# A minibinder against ribosome-binding factor A

The surface that this binder covered on ribosome-binding factor A from Verrucomicrobiota ran from a helix near the target's C-terminus, where leucine and isoleucine lay among glutamates, across a strand and its adjoining loop, to a leucine and a glutamate on another helix. The starting design, a 64-residue minibinder with three helices, met this surface mainly through its first and third helices.

Target sequence: MQSLRHQRVRELIKRESGDLLRSHLPLESFGLVSVHEVFVSGDLKHAKVLLGHVGKVEQRSKAEGYLQQHRGTLQQEMSHRVQLKYSPLVRFTFDDSIAMGNNVLDIIEEIEQSGDLET

Starting binder sequence: SQERALERFIAATVAEVNRLLQQGKDEEAKQYGEDSIREMERRYKSPRMQRKIRILRKILRRLL

Predicted complex (target, then binder):
Amino acid sequence: MQSLRHQRVRELIKRESGDLLRSHLPLESFGLVSVHEVFVSGDLKHAKVLLGHVGKVEQRSKAEGYLQQHRGTLQQEMSHRVQLKYSPLVRFTFDDSIAMGNNVLDIIEEIEQSGDLET
Amino acid sequence: SQERALERFIAATVAEVNRLLQQGKDEEAKQYGEDSIREMERRYKSPRMQRKIRILRKILRRLL
Repeated sequence: MQSLRHQRVRELIKRESGDLLRSHLPLESFGLVSVHEVFVSGDLKHAKVLLGHVGKVEQRSKAEGYLQQHRGTLQQEMSHRVQLKYSPLVRFTFDDSIAMGNNVLDIIEEIEQSGDLET
Repeated sequence: SQERALERFIAATVAEVNRLLQQGKDEEAKQYGEDSIREMERRYKSPRMQRKIRILRKILRRLL
């Protein structure tokens, strides 16, 4: 069982990484990138962000390349967004082991609550 | 409930679209998505459900 603090850090990283990646990876160019799950180490110094993807083969390759090429920039922005006493090291990894359809429901819910596509 | 049924339909549609895309069948993925959206719009009439379908349509149009 993870502590309440650990759970709050995990959920913060999940939200902020989802927002960050959507801003960096426009759907038209990279396909749909979503956050499946976040694992945060016990000491809160490391986070692994598992990503899902829906898109064409070339869009997937482009998204993977972007994450590798911009690793440092993404880390800096995550550190700015996640204002903890420590700035955890964040790693983004695509995980194709789970069906992607459920992640799109989370994205639809998010858009529905924000109204972004309605306006 | 009907809303849960719509959610399952959305999840299945996206999974199949992605399967077709991963096979390089881009035009089939596009057609499958369009056909699925039309069926969702026919079956699920509440304003809330129609809003979710509209959001999915916009996502798929930008993706495909």

All structures and binding outcomes here were predicted by computation, and none was measured. A script chose the mutations, and each candidate was built on and compared with the current lead, the best design up to that point.

## 1. Leucine 63 to glutamate

Binder Leu63, on the third helix, rested against target Leu27, Gly31 and Val54. When the glutamate variant was assessed, it was predicted to bind far less strongly than the starting design and was dropped. No reliable pose emerged. The likely cause was the cost of taking a carboxylate out of water and placing it in a nonpolar patch.

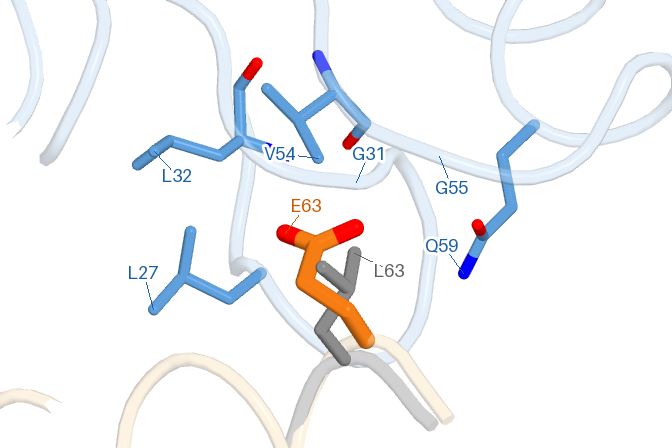
Binder leucine 63 to glutamate, with the old side chain in gray, the new one in orange and target residues, including Leu27, Gly31 and Val54, in blue. Here and below, any dashes link polar atoms that lie close in one sampled model; only those that persist from model to model count as bonds in the text.

## 2. Glutamate 7 to tyrosine and lysine 52 to asparagine

Binder Glu7 touched target Leu105, and binder Lys52 lay against target Ile108 and Glu112. With both mutations, affinity was expected to stay about the same, so the starting design remained the lead. Tyr7 kept its predecessor's contact, while Asn52 reached only target Ile108. Binder Arg48 gained a salt bridge to target Glu112, and binder Asn18 lost a hydrogen bond to the target His53 backbone. Gains and losses may have cancelled.

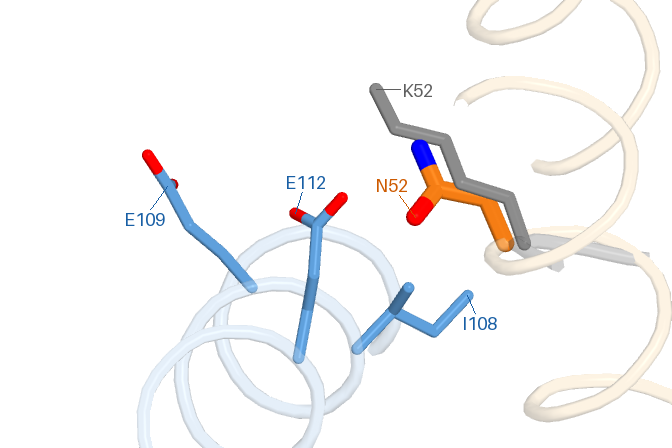
Binder lysine 52 to asparagine, beside target Ile108, Glu109 and Glu112.

## 3. Glutamine 22 to lysine and arginine 62 to lysine

Binder Gln22 only grazed target Val57, while binder Arg62 touched target Leu27 and formed a salt bridge with target Glu28. The mutations were predicted to render the binder more potent at binding, and this candidate became the current lead. Lys22 hydrogen-bonded to target His53 and the Gly55 backbone, and lay against target Gly55 and Val57. Lys62 preserved the arginine's contacts. The added hydrogen bonds offered a plausible explanation, although neither mutation was tested alone.

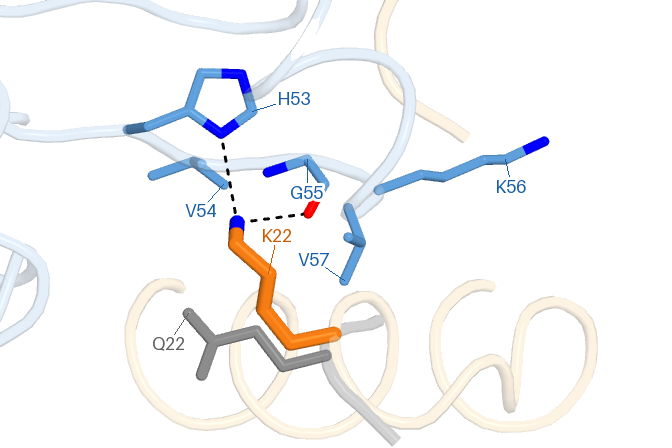
Binder glutamine 22 to lysine, beside target His53, Gly55 and Val57.

## 4. Isoleucine 10 to phenylalanine and asparagine 18 to arginine

Binder Ile10 contacted target Leu105 and Ile108. Binder Asn18 sat on target Val54 and hydrogen-bonded to the backbone on either side, at His53 and Gly55. On assessment, the variant was computed to bind far less strongly than the current lead and was discarded. It could not be placed with confidence. Either larger side chain may have crowded the interface, and arginine was probably too long to reproduce the asparagine's bonds.

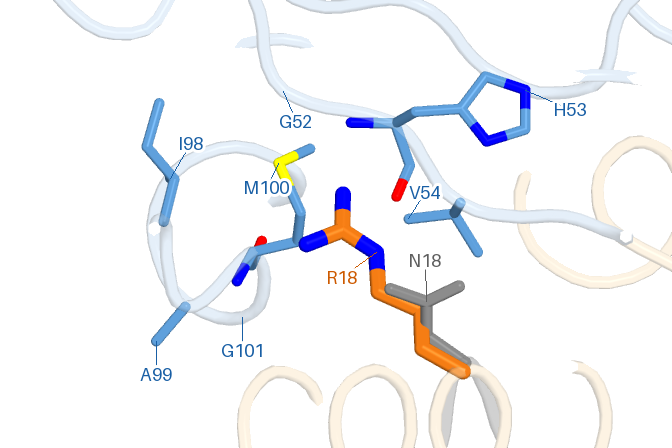
Binder asparagine 18 to arginine, laid onto the earlier design's pose near target His53, Val54 and Met100.

## 5. Isoleucine 10 to valine and lysine 58 to glutamate

Binder Ile10 touched target Leu105 and Ile108, and binder Lys58 lay against target Glu118, bonding to its backbone. Given these mutations, predicted affinity roughly stayed put, and neither was kept. Val10 retained only target Leu105, Glu58 skimmed target Leu117 and Thr119, and binder Lys62 lost its salt bridge to target Glu28. The lost contacts apparently contributed little.

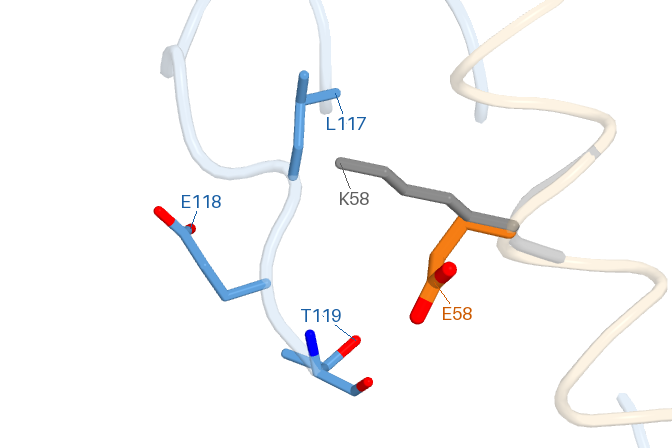
Binder lysine 58 to glutamate, beside target Leu117, Glu118 and Thr119.

## 6. Glutamate 7 to asparagine and leucine 60 to phenylalanine

Binder Glu7 rested on target Leu105, whereas binder Leu60 had no consistent contact with the target. The pair made for a more potent binder in the prediction, and both mutations entered the lead. Asn7 still touched target Leu105, and Phe60 found no steady partner. Binder Ile59 settled against target Leu27, while binder Lys58 lost its bond to target Glu118. These contacts did not clearly explain the gain, though phenylalanine may have adjusted how the third helix sat.

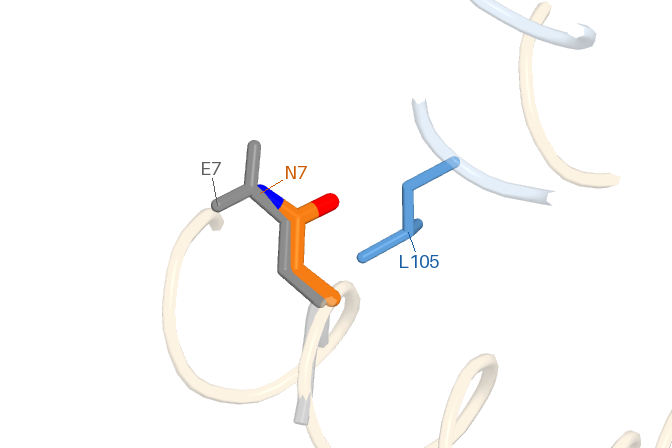
Binder glutamate 7 to asparagine, beside target Leu105.

## 7. Lysine 58 to methionine

Binder Lys58 now leaned on target Leu117. Assessed for binding, the methionine variant was modelled to hold about as strongly as the current lead and was not adopted. Met58 reached target Ile111, Leu117 and Glu118. The broader contact may have counted for little because much of it involved the target's presumably mobile tail.

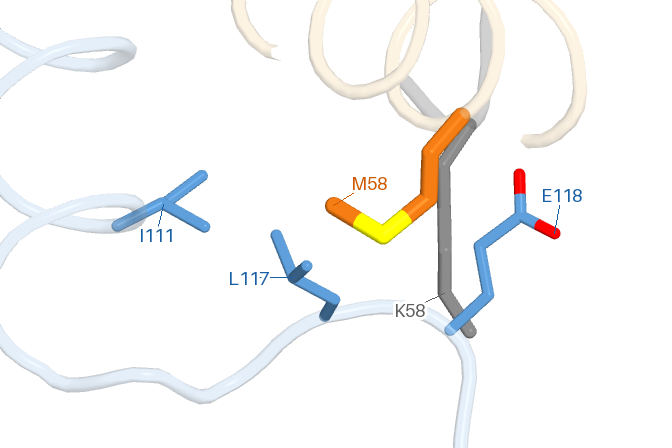
Binder lysine 58 to methionine, beside target Ile111, Leu117 and Glu118.

## 8. Leucine 64 to methionine

Leu64, the binder's C-terminal residue, made no lasting contact with the target. With methionine there, affinity was expected to increase, and the mutation was carried forward. Met64 merely brushed target Lys56. Binder Lys52 gained a salt bridge to target Glu109 and binder Leu63 gained contact with target Gly31, while binder Val14 and Lys22 lost some packing. Methionine accounted for the improvement, but probably acted indirectly, through a shift in how the binder sat.

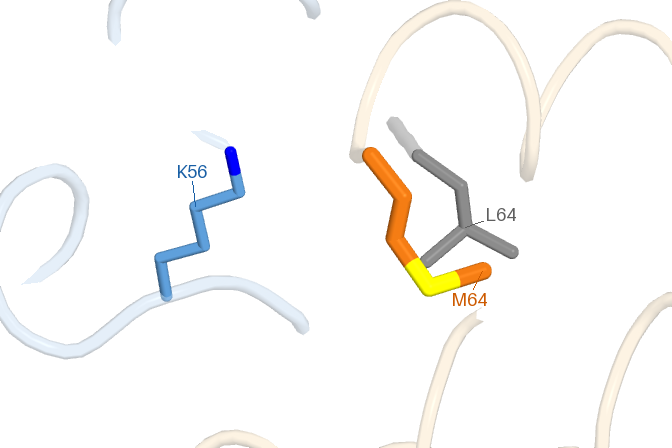
Binder leucine 64 to methionine, beside target Lys56.

## 9. Isoleucine 59 to leucine and methionine 64 to lysine

Binder Ile59 lightly touched target Leu27 and Ile108, as binder Met64 did target Lys56. The mutations were predicted to render the binder far less potent, and the lead stood. Both new residues made only glancing contacts, Lys64 with target Glu28 and Lys56. Binder Lys52 lost its bridge to target Glu109, although binder Lys22 gained contacts. Repulsion between Lys64 and target Lys56 was one possible cause, but was not isolated.

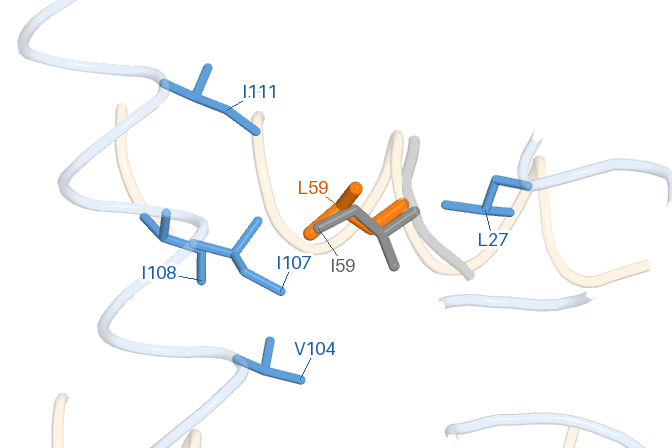
Binder isoleucine 59 to leucine, among target Leu27, Val104, Ile108 and Ile111.

## 10. Asparagine 7 to tyrosine and phenylalanine 60 to leucine

Binder Asn7 contacted target Leu105, and binder Phe60 had no regular target partner. When assessed, this variant was predicted to bind far less strongly than the current lead and was set aside. Tyr7 stayed on target Leu105, Leu60 made no steady contact, and the mixed changes elsewhere did not explain the drop. The same two residues had been tolerated in candidate 2, so the loss may have come from giving up what candidate 6 had gained.

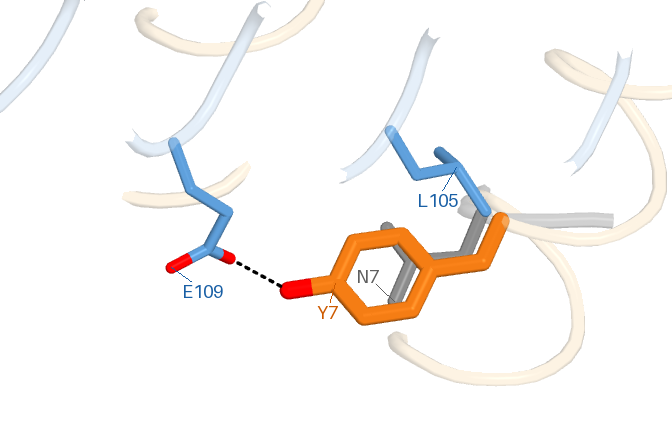
Binder asparagine 7 to tyrosine, beside target Leu105 and Glu109.

## 11. Isoleucine 59 to leucine and leucine 63 to isoleucine

Binder Ile59 grazed target Leu27 and Ile108. Binder Leu63 covered target Leu27, Gly31 and Val54, and its backbone bonded to target Gln59. With the two isomers exchanged, predicted affinity rose, and the candidate became the current lead. Binder Leu59 now rested on target Leu27, while Ile63 kept target Val54 and the backbone bond. The pair may have fitted the nonpolar patch better by sharing it. The result also cast more suspicion on Lys64 in candidate 9.

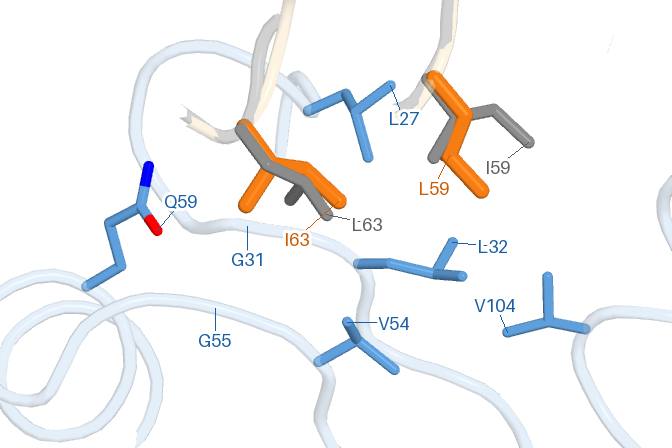
Binder leucine 63 to isoleucine and isoleucine 59 to leucine, near target Leu27, Gly31, Val54 and Gln59.

## 12. Isoleucine 55 to lysine

Binder Ile55 nestled among target Ile108, Ile111, Glu112 and Leu117. Lysine was computed to leave the binder less potent and was not kept. Lys55 held on to target Ile108 and Glu112 but lost the other two, and binder Arg48 lost its salt bridge to target Glu112. A branched hydrocarbon probably suited this mostly nonpolar cluster better than a charged chain, even with a glutamate nearby.

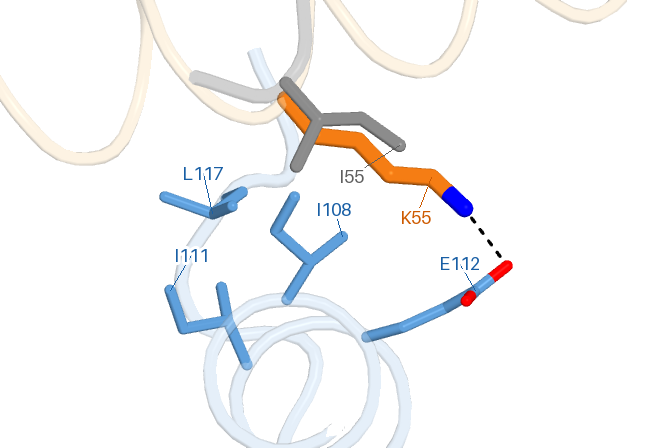
Binder isoleucine 55 to lysine, among target Ile108, Ile111, Glu112 and Leu117.

## 13. Glycine 24 to leucine and isoleucine 63 to glutamine

Gly24, in a binder loop, just reached target Val57. Binder Ile63 sat on target Val54, with a backbone bond to target Gln59. The assessment predicted far weaker binding than for the current lead, and the variant was dropped. It had no dependable pose. A polar residue at position 63 echoed candidate 1, but replacing a flexible glycine could also have strained the loop.

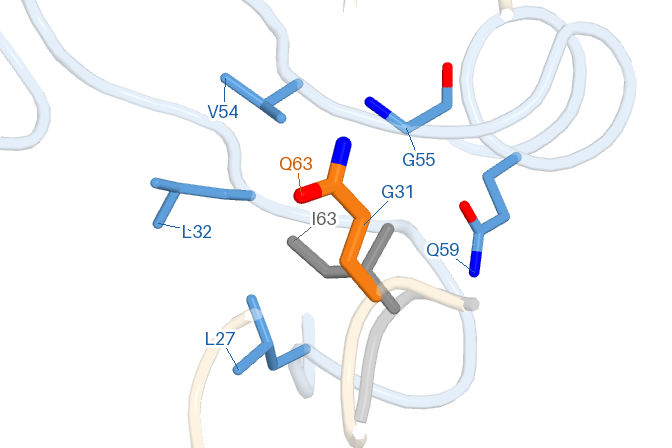
Binder isoleucine 63 to glutamine, laid onto the earlier design's pose near target Leu27, Gly31 and Val54.

## 14. Leucine 21 to serine

Binder Leu21 lay across target Gly55 and Lys56. With serine in its place, affinity was expected to fall sharply, so leucine stayed. Ser21 scarcely reached target Gly55, Lys56 and Val57, and binder Lys52 lost its bridge to target Glu109. Serine was probably too small and polar to cover the loop backbone and the hydrocarbon part of the target lysine.

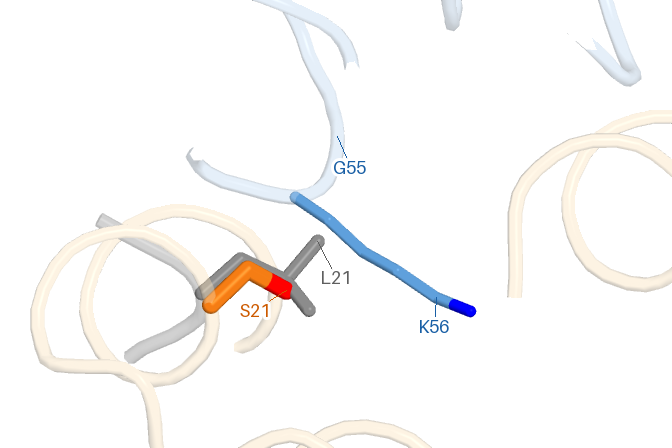
Binder leucine 21 to serine, beside target Gly55 and Lys56.

## 15. Lysine 52 to arginine and leucine 59 to isoleucine

Binder Lys52 touched target Ile108 and Glu112 and paired with target Glu109, while binder Leu59 touched target Leu27. The mutations rendered the binder neither clearly more nor less potent in the prediction, and the lead was unchanged. Arg52 formed salt bridges with both glutamates, and Ile59 kept target Leu27. Both changes conserved the chemistry, and an extra bridge may have been worth little where water could compete.

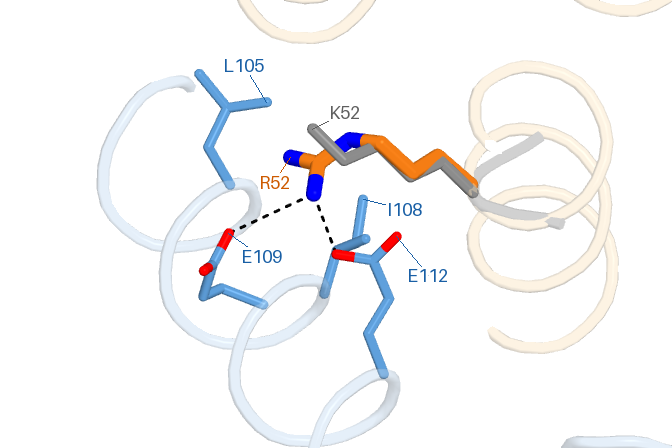
Binder lysine 52 to arginine, beside target Ile108, Glu109 and Glu112.

## 16. Alanine 11 to glutamine and alanine 15 to threonine

Binder Ala11 sat against target Gly101, and binder Ala15 skimmed target Ala99 and Gly101. Once assessed, the variant was expected to bind about as strongly as the current lead and was not taken forward. Gln11 added contact with target Leu105 and a hydrogen bond to target Asn102, while Thr15 remained marginal. There seemed to be room for both, but the new bond may only have replaced one to water.

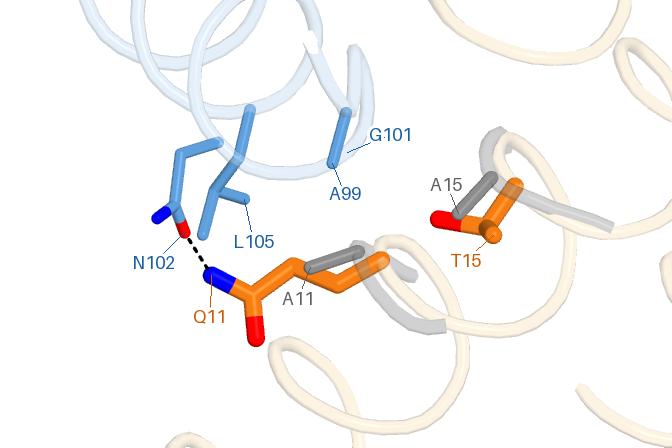
Binder alanine 11 to glutamine and alanine 15 to threonine, near target Ala99, Gly101, Asn102 and Leu105.

## 17. Leucine 21 to tyrosine and leucine 59 to glutamine

Binder Leu21 covered target Gly55 and Lys56, and binder Leu59 met target Leu27. With both replaced, computed affinity decreased greatly, and the leucines were retained. The new residues kept the same partners, but binder Ile63 lost contact with target Val54. The bulky ring may have displaced the binder, or the amide may have been a poor match for target Leu27; the two could not be separated.

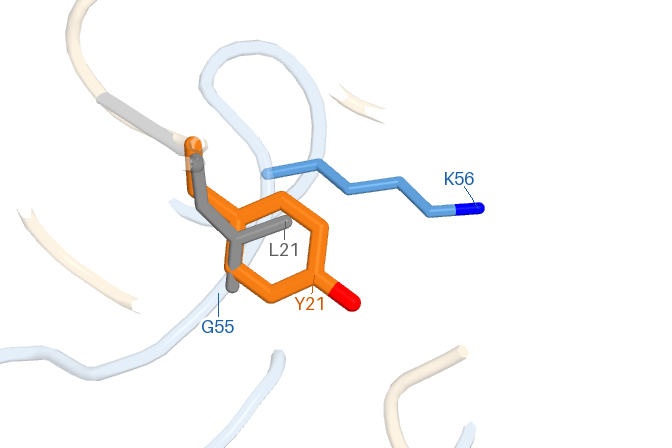
Binder leucine 21 to tyrosine, beside target Gly55 and Lys56.

## 18. Lysine 22 to threonine and lysine 52 to glutamine

Binder Lys22 hydrogen-bonded to target His53 and the Gly55 backbone. Binder Lys52 touched target Ile108 and Glu112 and bridged to target Glu109. The mutations were predicted to make the binder less potent and were not adopted. Thr22 only brushed target Val57, and Gln52 kept just target Ile108. Binder Asn18 also lost its bond to target Gly55, and binder Ile63 slipped off target Val54. Since asparagine at position 52 had been tolerated in candidate 2, position 22 seemed the likelier source, though this was unproven.

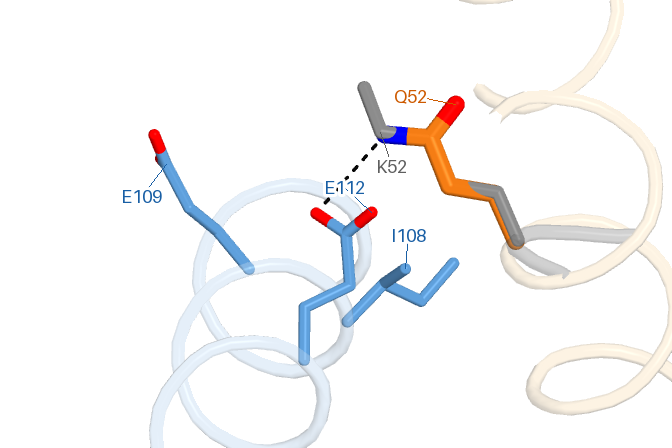
Binder lysine 52 to glutamine, beside target Ile108, Glu109 and Glu112.

## The resulting design and the target's preferences

Candidate 11 was the best design overall, with a confidently modelled interface and far stronger predicted binding than the start. It carried glutamate 7 to asparagine, glutamine 22 to lysine, isoleucine 59 to leucine, leucine 60 to phenylalanine, arginine 62 to lysine, leucine 63 to isoleucine and leucine 64 to methionine.

Final binder sequence: SQERALNRFIAATVAEVNRLLKQGKDEEAKQYGEDSIREMERRYKSPRMQRKIRILRKLFRKIM

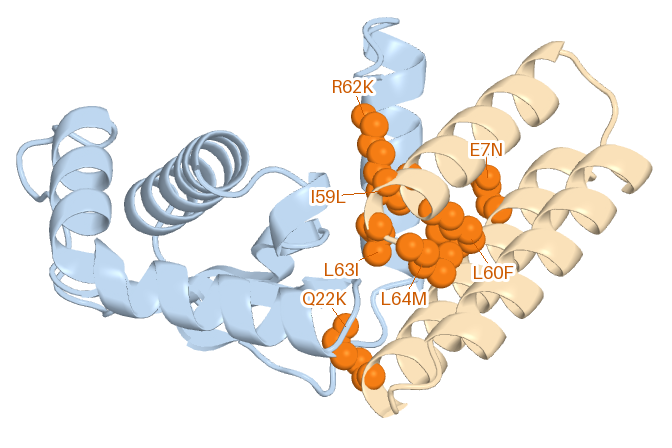
The whole final complex, with the target in pale blue, the binder in pale orange and side chains that differ from the start as orange spheres.

On the binder's third helix, the predictions favored branched nonpolar side chains: Ile55 among target Ile108, Ile111 and Leu117, leucine or isoleucine at position 59 on target Leu27, and Ile63 on target Val54. Binder Arg48, Arg51 and Lys52 supplied positive charge opposite target Glu109 and Glu112, though further salt bridges brought no clear benefit.

On the first helix, they favored leucine at position 21 over target Gly55 and Lys56, with Asn18 and Lys22 hydrogen-bonding to target His53 and Gly55. The evidence for those two polar residues came from paired mutations, as did that for binder Asn7 and Phe60. Binder Met64 was favored on its own despite minimal contact, while positions 11, 15 and 58 accepted the alternatives tried.

The predictions argued most directly against glutamate at binder position 63, serine at 21 and lysine at 55. Paired mutations also suggested avoiding glutamine at 59 or 63, lysine at 64, a short side chain at 22, and added bulk at 10, 18, 21 or 24.